Nanobody mutations against a Litorimonas response regulator

The target, a response regulator from Litorimonas or one domain of it: MSKSVLIVEDDPLIAMDMEDFFESKNYDILGPAFNVADALNLLKDNQPDCATLDYNLGKETSVPIADILYNSNVPFVFVTGRMAEIKRENDLPSAPVLTKPVHYTEILAHFD

The starting nanobody, numbered sequentially along the chain: QVQLQESGGGLVQAGSSLRLACAATGSISSIYISGWYRQAPGKQRGMVAIILGSGNTKYADSVKGRFTISRDNAKNTVYLQMNSLKPEDTATYYCHASTYRRRGNRPKKERYWGQGTQVTVSS

The predicted pose of the binder on its target:
């Protein structure tokens, strides 16, 4: 039985690279979601086994998505181009934070 | 099963406009993402524009401000309005769509491609 991964990434080229990588590792893909609203809509009817979250989604962050995943005990990682933005977040759920550019095998290593 | 058919390509002069259409037929219960990709000779296929079921759009930097993707849900058709065409836009344009099909407890993502329509822009 394959695992599923939620991909939240607002760059379509990066998202497609991630899809290809995780599919090559026998994951089913949930997403990609390019914003919080689309991710939350997916989560209403689907529970992924894990998730990778770009922290910065333009005019919003992925924190609301992370909160739901944390409370549902779904393992996830944050990916960010700017560590300083994520360090300012006061109520961030505990999760690994990876800095772009990221090796996707590093993301996969956090999903057990 | 979903089938995608592109139309609207052709040979035009630089500065002209074209409108591509991608009609989806078959078992079209919920399209999650639709988009346009292009491939020029000797190049890899690249993203041009995508539109999600929510209506949110993304564009390649090379086409921002010139191309507009839109969808007509009543016709199950996605459009690409291409303005201010340049010779560099010459390529085969492919329509792409993703759907989810539920099998048991899990969604299964299905991807579909059209056969392509040629756009040639002369200087």
């Amino acid at each position: 039985m394959s695992k599923s991964v939620l991909i939240v990434e607002d760059d379509p080229l990066i998202a497609m690279d991630m899809e290809d990588f995780f599919e090559s590792k026998n994951y089913d893909i949930l997403g990609p979601a390019f914003n919080v609203a689309d991710a939350l809509n997916l989560l209403k009817d689907n529970q992924p086994d894990c998730a990778t979250l770009d922290y910065n989604l333009g005019k919003e962050t992925s924190v609301p998505i992370a909160d739901i995943l944390y409370n549902s005990n779904v393992p996830f990682v944050f990916v960010t181009g700017r560590m300083a933005e994520i360090k300012r977040e006061n109520d961030l759920p505990s999760a690994p934070v990876l800095t772009k550019p990221v090796h996707y095998t590093e993301i996969l290593a956090h999903f057990d | 099963q979903v089938q995608l058919q592109e139309s609207g390509g052709g040979l035009v002069q630089a500065g002209s406009s074209l409108r591509l259409a991608c009609a989806a037929t078959g078992s079209i219960s919920s399209i999650y993402i639709s988009g346009w990709y292009r491939q020029a000779p000797g190049k890899q296929r690249g993203m041009v524009a995508i539109i999600l079921g929510s209506g949110n759009t993304k564009y390649a930097d090379s086409v921002k401000g010139r191309f507009t993707i839109s969808r007509d849900n009543a016709k199950n058709t996605v459009y690409l309005q291409m303005n201010s065409l340049k010779p560099e836009d010459t390529a085969t344009y492919y329509c792409h769509a993703s759907t989810y099909r539920r099998r048991g407890n899990r969604p299964k993502k299905e991807r579909y491609w059209g056969q392509g329509t040629q756009v040639t822009v002369s200087s």

All structures and binding changes described here are computational predictions rather than experimental observations.

1. The first design made the mutation N56T in CDR2, where the asparagine only grazed the target's N35 and D38. Predicted binding was greatly improved, and this design became the baseline. The threonine packed against target F34 and hydrogen-bonded to N35 and D38. Its short, branched side chain offers a methyl group and a hydroxyl together, which probably suits a spot where an aromatic ring lies beside polar groups. Nearby packing also shifted: the binder's M47 and I50 reached target M16, while Y37 lost M16, I50 lost target P12, and I33 loosened from target P32.

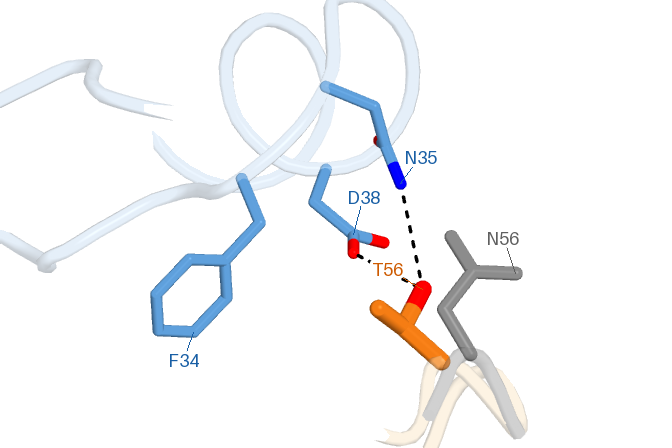
N56T beside target F34, N35 and D38, with the old side chain in gray, the new one in orange and target residues in blue. In every panel, a dashed line is a polar contact in that particular model; the text goes by what most predictions agree on, which may be fewer bonds.

2. Y100F removed the hydroxyl from a CDR3 tyrosine that packed on target L30 and hydrogen-bonded to the backbone of I29 and G31. The mutation was predicted to weaken binding sharply, so the baseline stayed. The phenylalanine still lay against L30 and also touched G31, but the hydrogen bonds were gone. Ring packing alone apparently could not make up for the polar link to the target's main chain.

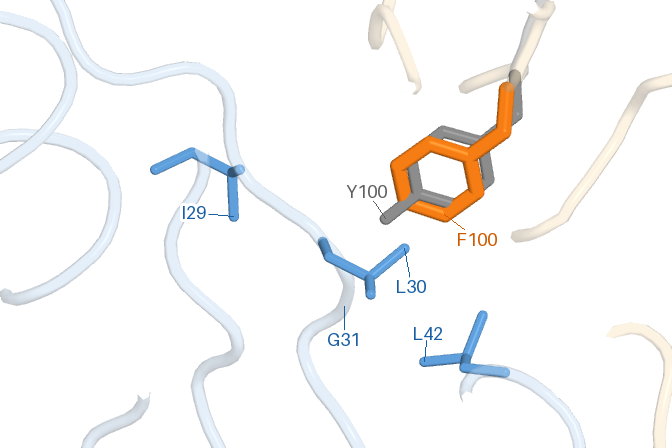
Y100F with target I29, L30, G31 and L42.

3. N105Y put an aromatic ring at a CDR3 position where the asparagine had no stable contact with the target. Predicted affinity decreased steeply, and the mutation was dropped. The tyrosine found no lasting partner either, although the binder's Y37 regained its packing on target M16. The contacts do not explain the loss; an effect on the shape of the loop is one possibility.

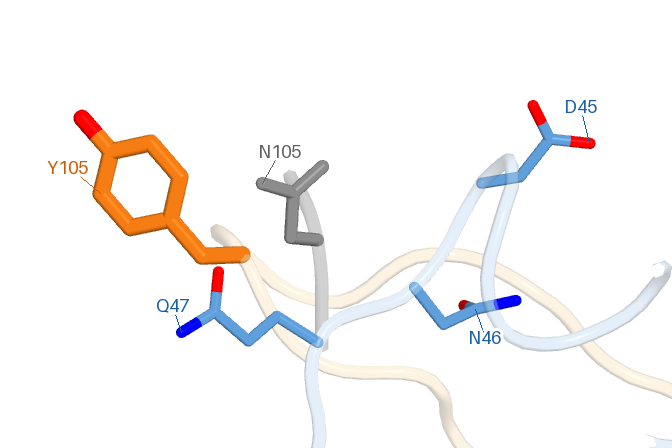
N105Y near target D45, N46 and Q47.

4. R111K exchanged one positive side chain for another in CDR3, where the arginine formed salt bridges with E19 and E23 on a target helix. Predicted affinity increased, and N56T/R111K became the baseline. The lysine kept the same salt bridges, and the framework residue Y37 packed on target M16 again. Lysine's smaller charged group may fit these glutamates more comfortably, though the nearly identical contacts leave the reason uncertain.

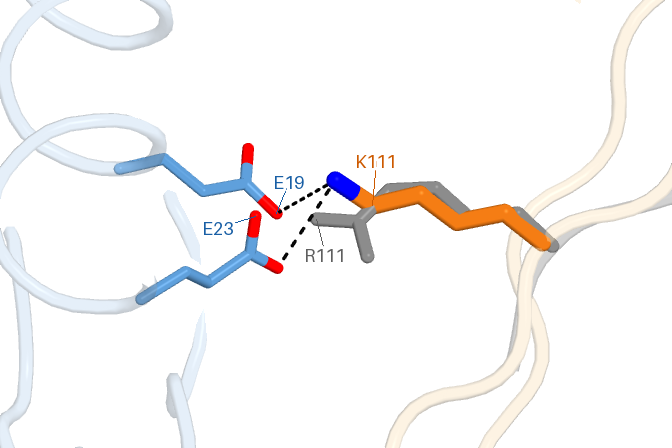
R111K facing target E19 and E23.

5. Y100F was tried on the new baseline, in which the tyrosine still rested on target L30 and bonded to the backbone of I29 and G31. Predicted binding was reduced, and the tyrosine was kept. As before, the phenylalanine packed on L30 and G31 without hydrogen bonding. A loss in both backgrounds strengthened the inference that the hydroxyl matters.

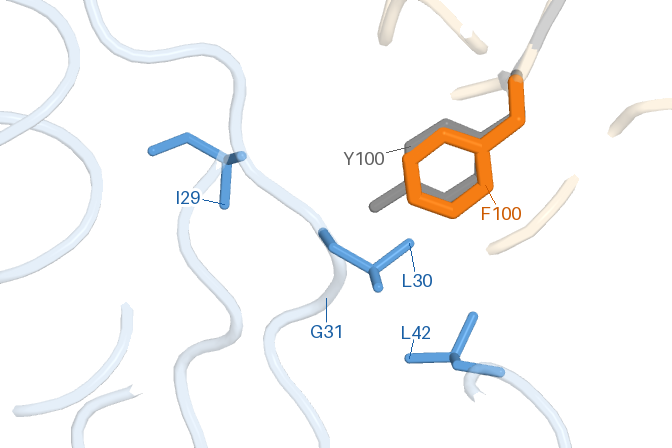
Y100F in the N56T/R111K background, with target I29, L30, G31 and L42.

6. S30K placed a long, charged side chain in CDR1, at a serine that made no persistent target contact. Predicted binding was essentially unchanged, and the baseline stood. The lysine did not engage the target either, so the added charge presumably had nothing to pair with. The binder's Y37 lost its contact with target M16 at no evident cost, suggesting that this contact counts for little.

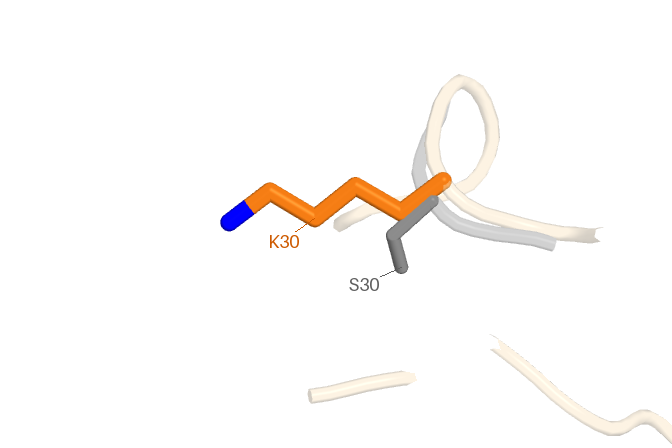
S30K, with no target residue close enough to be drawn.

7. R106V shortened a CDR3 arginine that packed on the target's M1, hydrogen-bonded to the backbone of S2 and formed a salt bridge with D49. Predicted affinity stayed about the same, and the mutation was not carried forward. The valine gave up all of those contacts and packed against target D28 instead. Either the arginine's interactions around the target's N-terminus were worth little, or the new packing offset their loss.

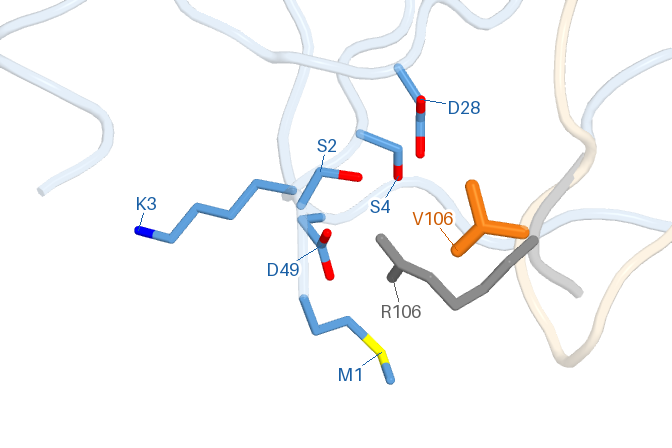
R106V with target M1, S2, K3, S4, D28 and D49.

8. I33T introduced a smaller, more polar residue in CDR1, where the isoleucine only brushed target P32 and F34. There was no appreciable change in predicted binding, so the baseline was retained. The threonine made no consistent target contact. The isoleucine's light touch thus seemed dispensable, at least when another beta-branched residue took its place.

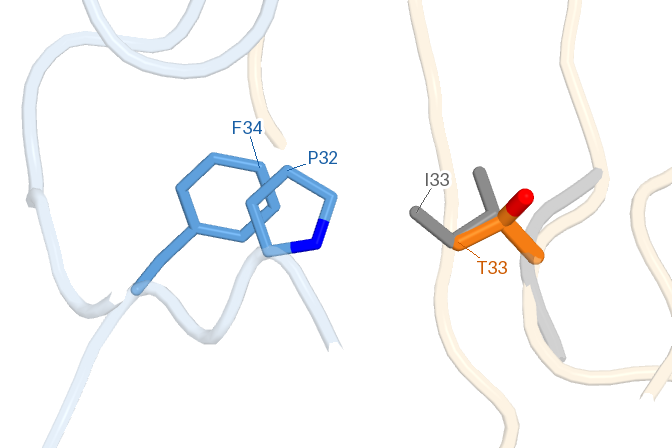
I33T near target P32 and F34.

9. R102L replaced a CDR3 arginine that hydrogen-bonded to N46 in a target loop. This was predicted to weaken binding, and the arginine stayed. The leucine had no lasting contact with the target. Being shorter and nonpolar, it could not reproduce the hydrogen bond and found no packing in exchange, which probably accounts for the loss.

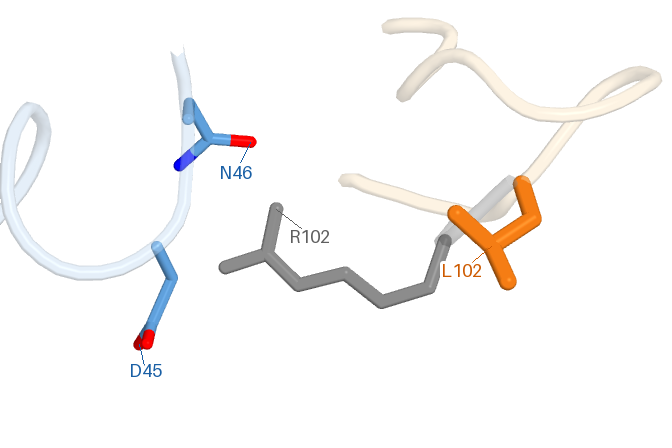
R102L near target D45 and N46.

10. I33P returned to the CDR1 isoleucine at the fringe of target P32 and F34. Predicted binding was greatly reduced, and the design was set aside. The nanobody could not be placed reliably on the target, so no new contacts could be read. Since threonine was tolerated here, the likely trouble was proline itself, which restricts the backbone and lacks an amide hydrogen, and may have distorted the end of CDR1.

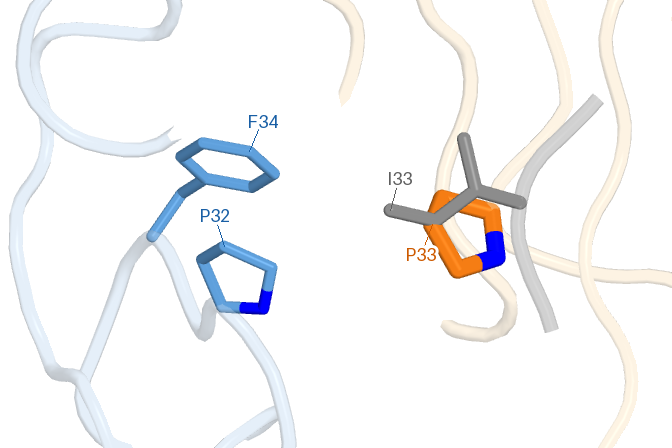
I33P near target P32 and F34.

11. K111F put an aromatic residue in place of the CDR3 lysine paired with target E19 and E23. Predicted affinity fell sharply, leaving the baseline as it was. The ring packed against E23, but the salt bridges disappeared. With both arginine and lysine faring much better, this acidic patch appeared to call for a positive charge.

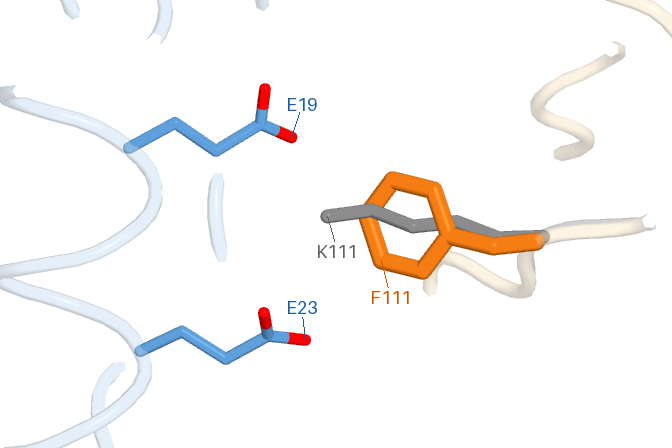
K111F facing target E19 and E23.

12. T56V swapped a hydroxyl for a methyl group on the CDR2 threonine that packed on target F34 and hydrogen-bonded to N35 and D38. The mutation was predicted to weaken binding greatly and was discarded. The valine only skimmed N35 and D38 and no longer packed on F34. Elsewhere, the binder's K108 picked up packing on target D28, and Y37 lost target M16. Because valine has nearly the shape of threonine, the comparison points to the hydroxyl, whose bonds may also hold the side chain against F34.

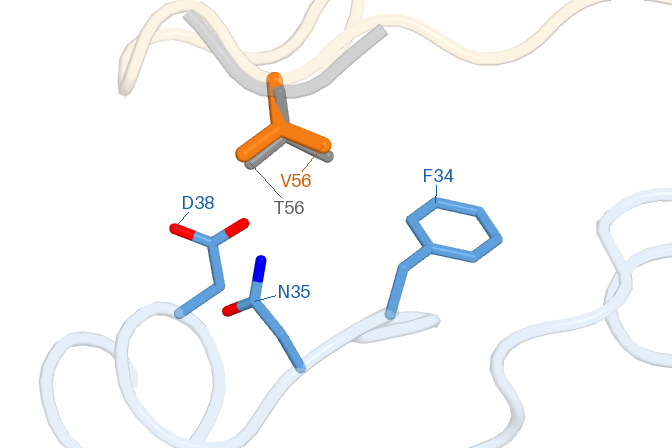
T56V beside target F34, N35 and D38.

13. K109E reversed the charge of a CDR3 lysine that formed a salt bridge with target E19 and a hydrogen bond to the backbone of G31. Predicted binding dropped steeply, and the lysine was retained. No dependable binding arrangement emerged. A glutamate would probably be repelled by E19, and it cannot donate a hydrogen bond to a backbone carbonyl.

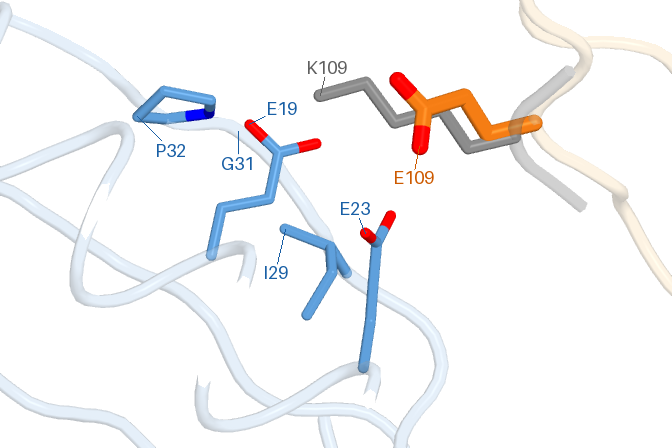
K109E laid onto the baseline's pose, with target E19, E23, I29, G31 and P32.

14. R106L revisited the CDR3 arginine that reached target M1, S2 and D49. Predicted affinity decreased, so the baseline held. The leucine lost those contacts and, unlike valine, did not settle against target D28. Removing the arginine cannot be the whole explanation, since valine was tolerated; the lack of replacement packing or a different loop conformation may have contributed.

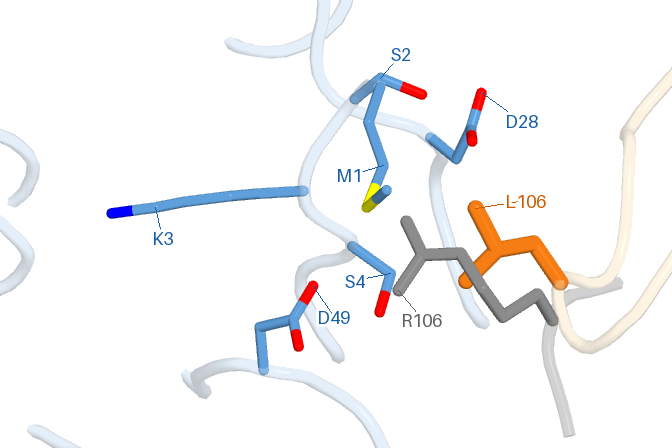
R106L with target M1, S2, K3, S4, D28 and D49.

15. T56I placed a larger hydrophobic side chain at the CDR2 threonine contacting target F34, N35 and D38. Predicted binding was strongly reduced, and threonine remained. The modelled complex was too uncertain to assign contacts. Like valine, isoleucine has no hydroxyl to offer N35 and D38, and its extra bulk may have crowded the site.

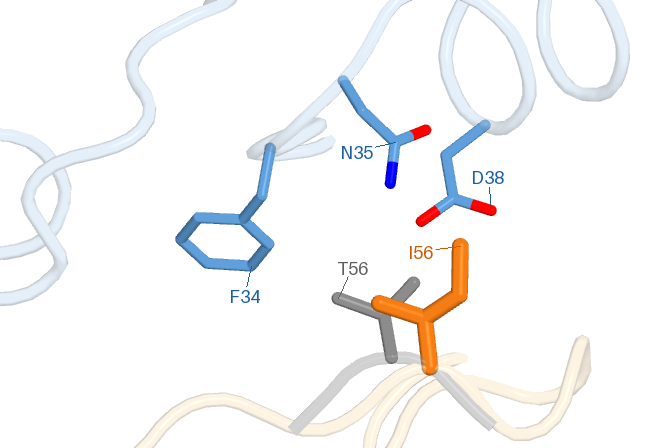
T56I beside target F34, N35 and D38.

16. Y32F took the hydroxyl off a CDR1 tyrosine that packed on target G31 and L42 and hydrogen-bonded to the backbone of target P32. A large decrease in predicted affinity followed, and the mutation was not kept. The phenylalanine preserved the packing and lost only the hydrogen bond. As with the binder's Y100, the tyrosine's value seemed to depend on its hydroxyl meeting the target's main chain.

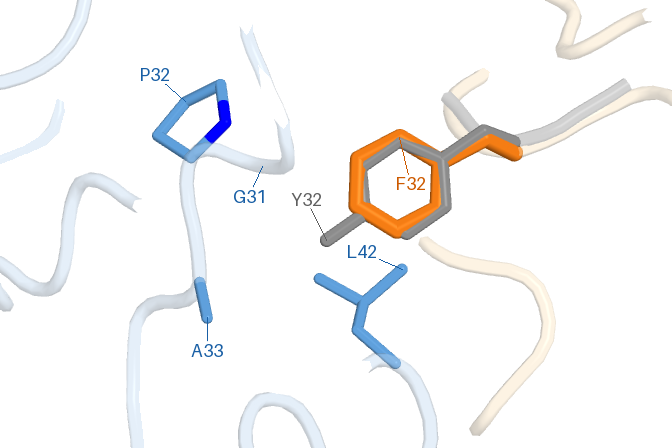
Y32F with target G31, P32, A33 and L42.

17. K58F replaced a CDR2 lysine that packed on target P12 and F34 while hydrogen-bonding to the backbone of D10. It was predicted to weaken binding severely, and the baseline was unaltered. The complex could not be modelled with confidence. Lysine can lay its flexible carbon chain along nonpolar rings and still deliver a polar tip, whereas a rigid phenyl ring lacks that tip and may not have fitted the space.

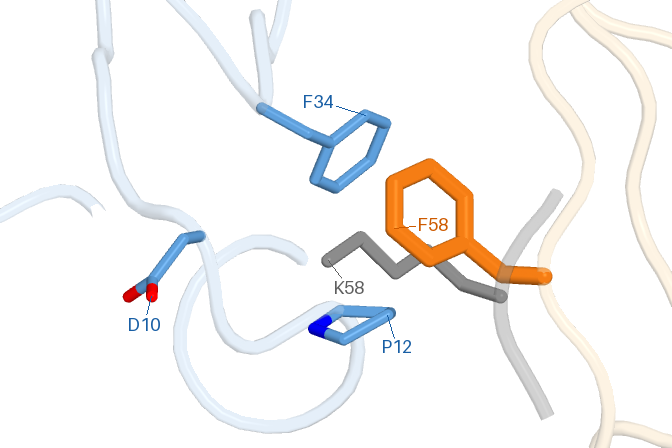
K58F with target D10, P12 and F34.

18. R106Y tried an aromatic residue at the CDR3 arginine that contacted target M1, S2 and D49. Predicted binding was reduced, and the arginine stayed in place. The tyrosine hydrogen-bonded to target S2 and D28 and packed on D28, but lost M1 and the salt bridge to D49. Valine also packed on D28 and fared better, so the contacts alone do not explain the ordering. Perhaps this position accommodates a compact residue more easily than a larger uncharged one.

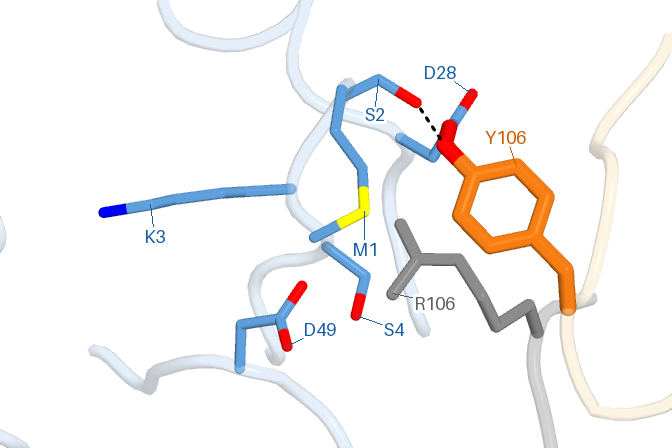
R106Y with target M1, S2, K3, S4, D28 and D49.

19. K109M substituted an uncharged chain of similar length for the CDR3 lysine bound to target E19 and the backbone of G31. Predicted affinity decreased greatly, and the design was not adopted. The methionine packed on G31 without the salt bridge or hydrogen bond, and the binder's Y100 lost its bond to the backbone of target I29. Together with K109E, this suggested that the lysine's charged amino group is needed, and that it may also help position Y100.

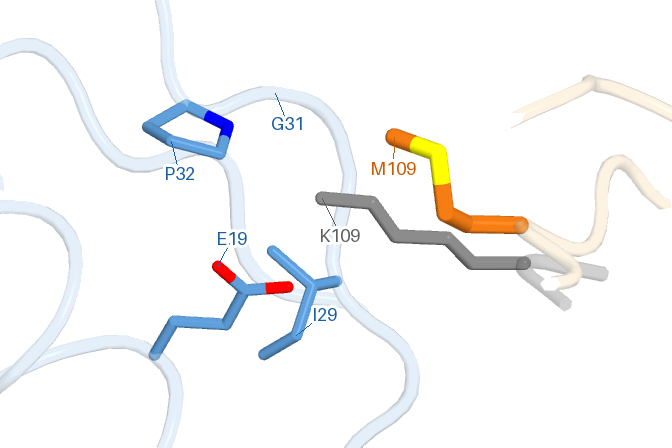
K109M with target E19, I29, G31 and P32.

The best design overall was N56T/R111K, with a confidently modelled interface and predicted binding greatly improved over the start: QVQLQESGGGLVQAGSSLRLACAATGSISSIYISGWYRQAPGKQRGMVAIILGSGTTKYADSVKGRFTISRDNAKNTVYLQMNSLKPEDTATYYCHASTYRRRGNRPKKEKYWGQGTQVTVSS

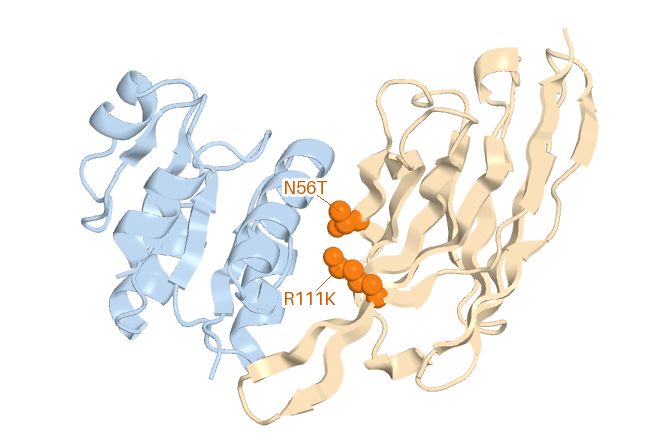
The final complex, with the target in pale blue, the binder in pale orange and the mutated side chains, T56 and K111, as orange spheres.

Against this target, the predictions favor side chains that combine packing with a well-placed hydrogen bond. On the binder, that means threonine at 56 against target F34, N35 and D38, lysine at 58 reaching past target P12 and F34 to the backbone of D10, and tyrosines at 32 and 100 bonding to the target's main chain from I29 to P32. They also favor positive charge toward the target's acidic helix, with lysine at 109 for E19 and lysine ahead of arginine at 111 for E19 and E23, and they prefer arginine to leucine at 102, beside target N46. The binder's Y37, M47, I50, L52 and S54 covered target P12, M16, F34 and D38 in the model, but were not varied.

Lysine at 30, threonine at 33 and valine at 106 were tolerated without predicted gain. The predictions argue against proline at 33, tyrosine at 105, leucine or tyrosine at 106, an acidic residue at 109 and, most consistently, replacing the hydroxyls or charges at the key positions with purely hydrophobic groups.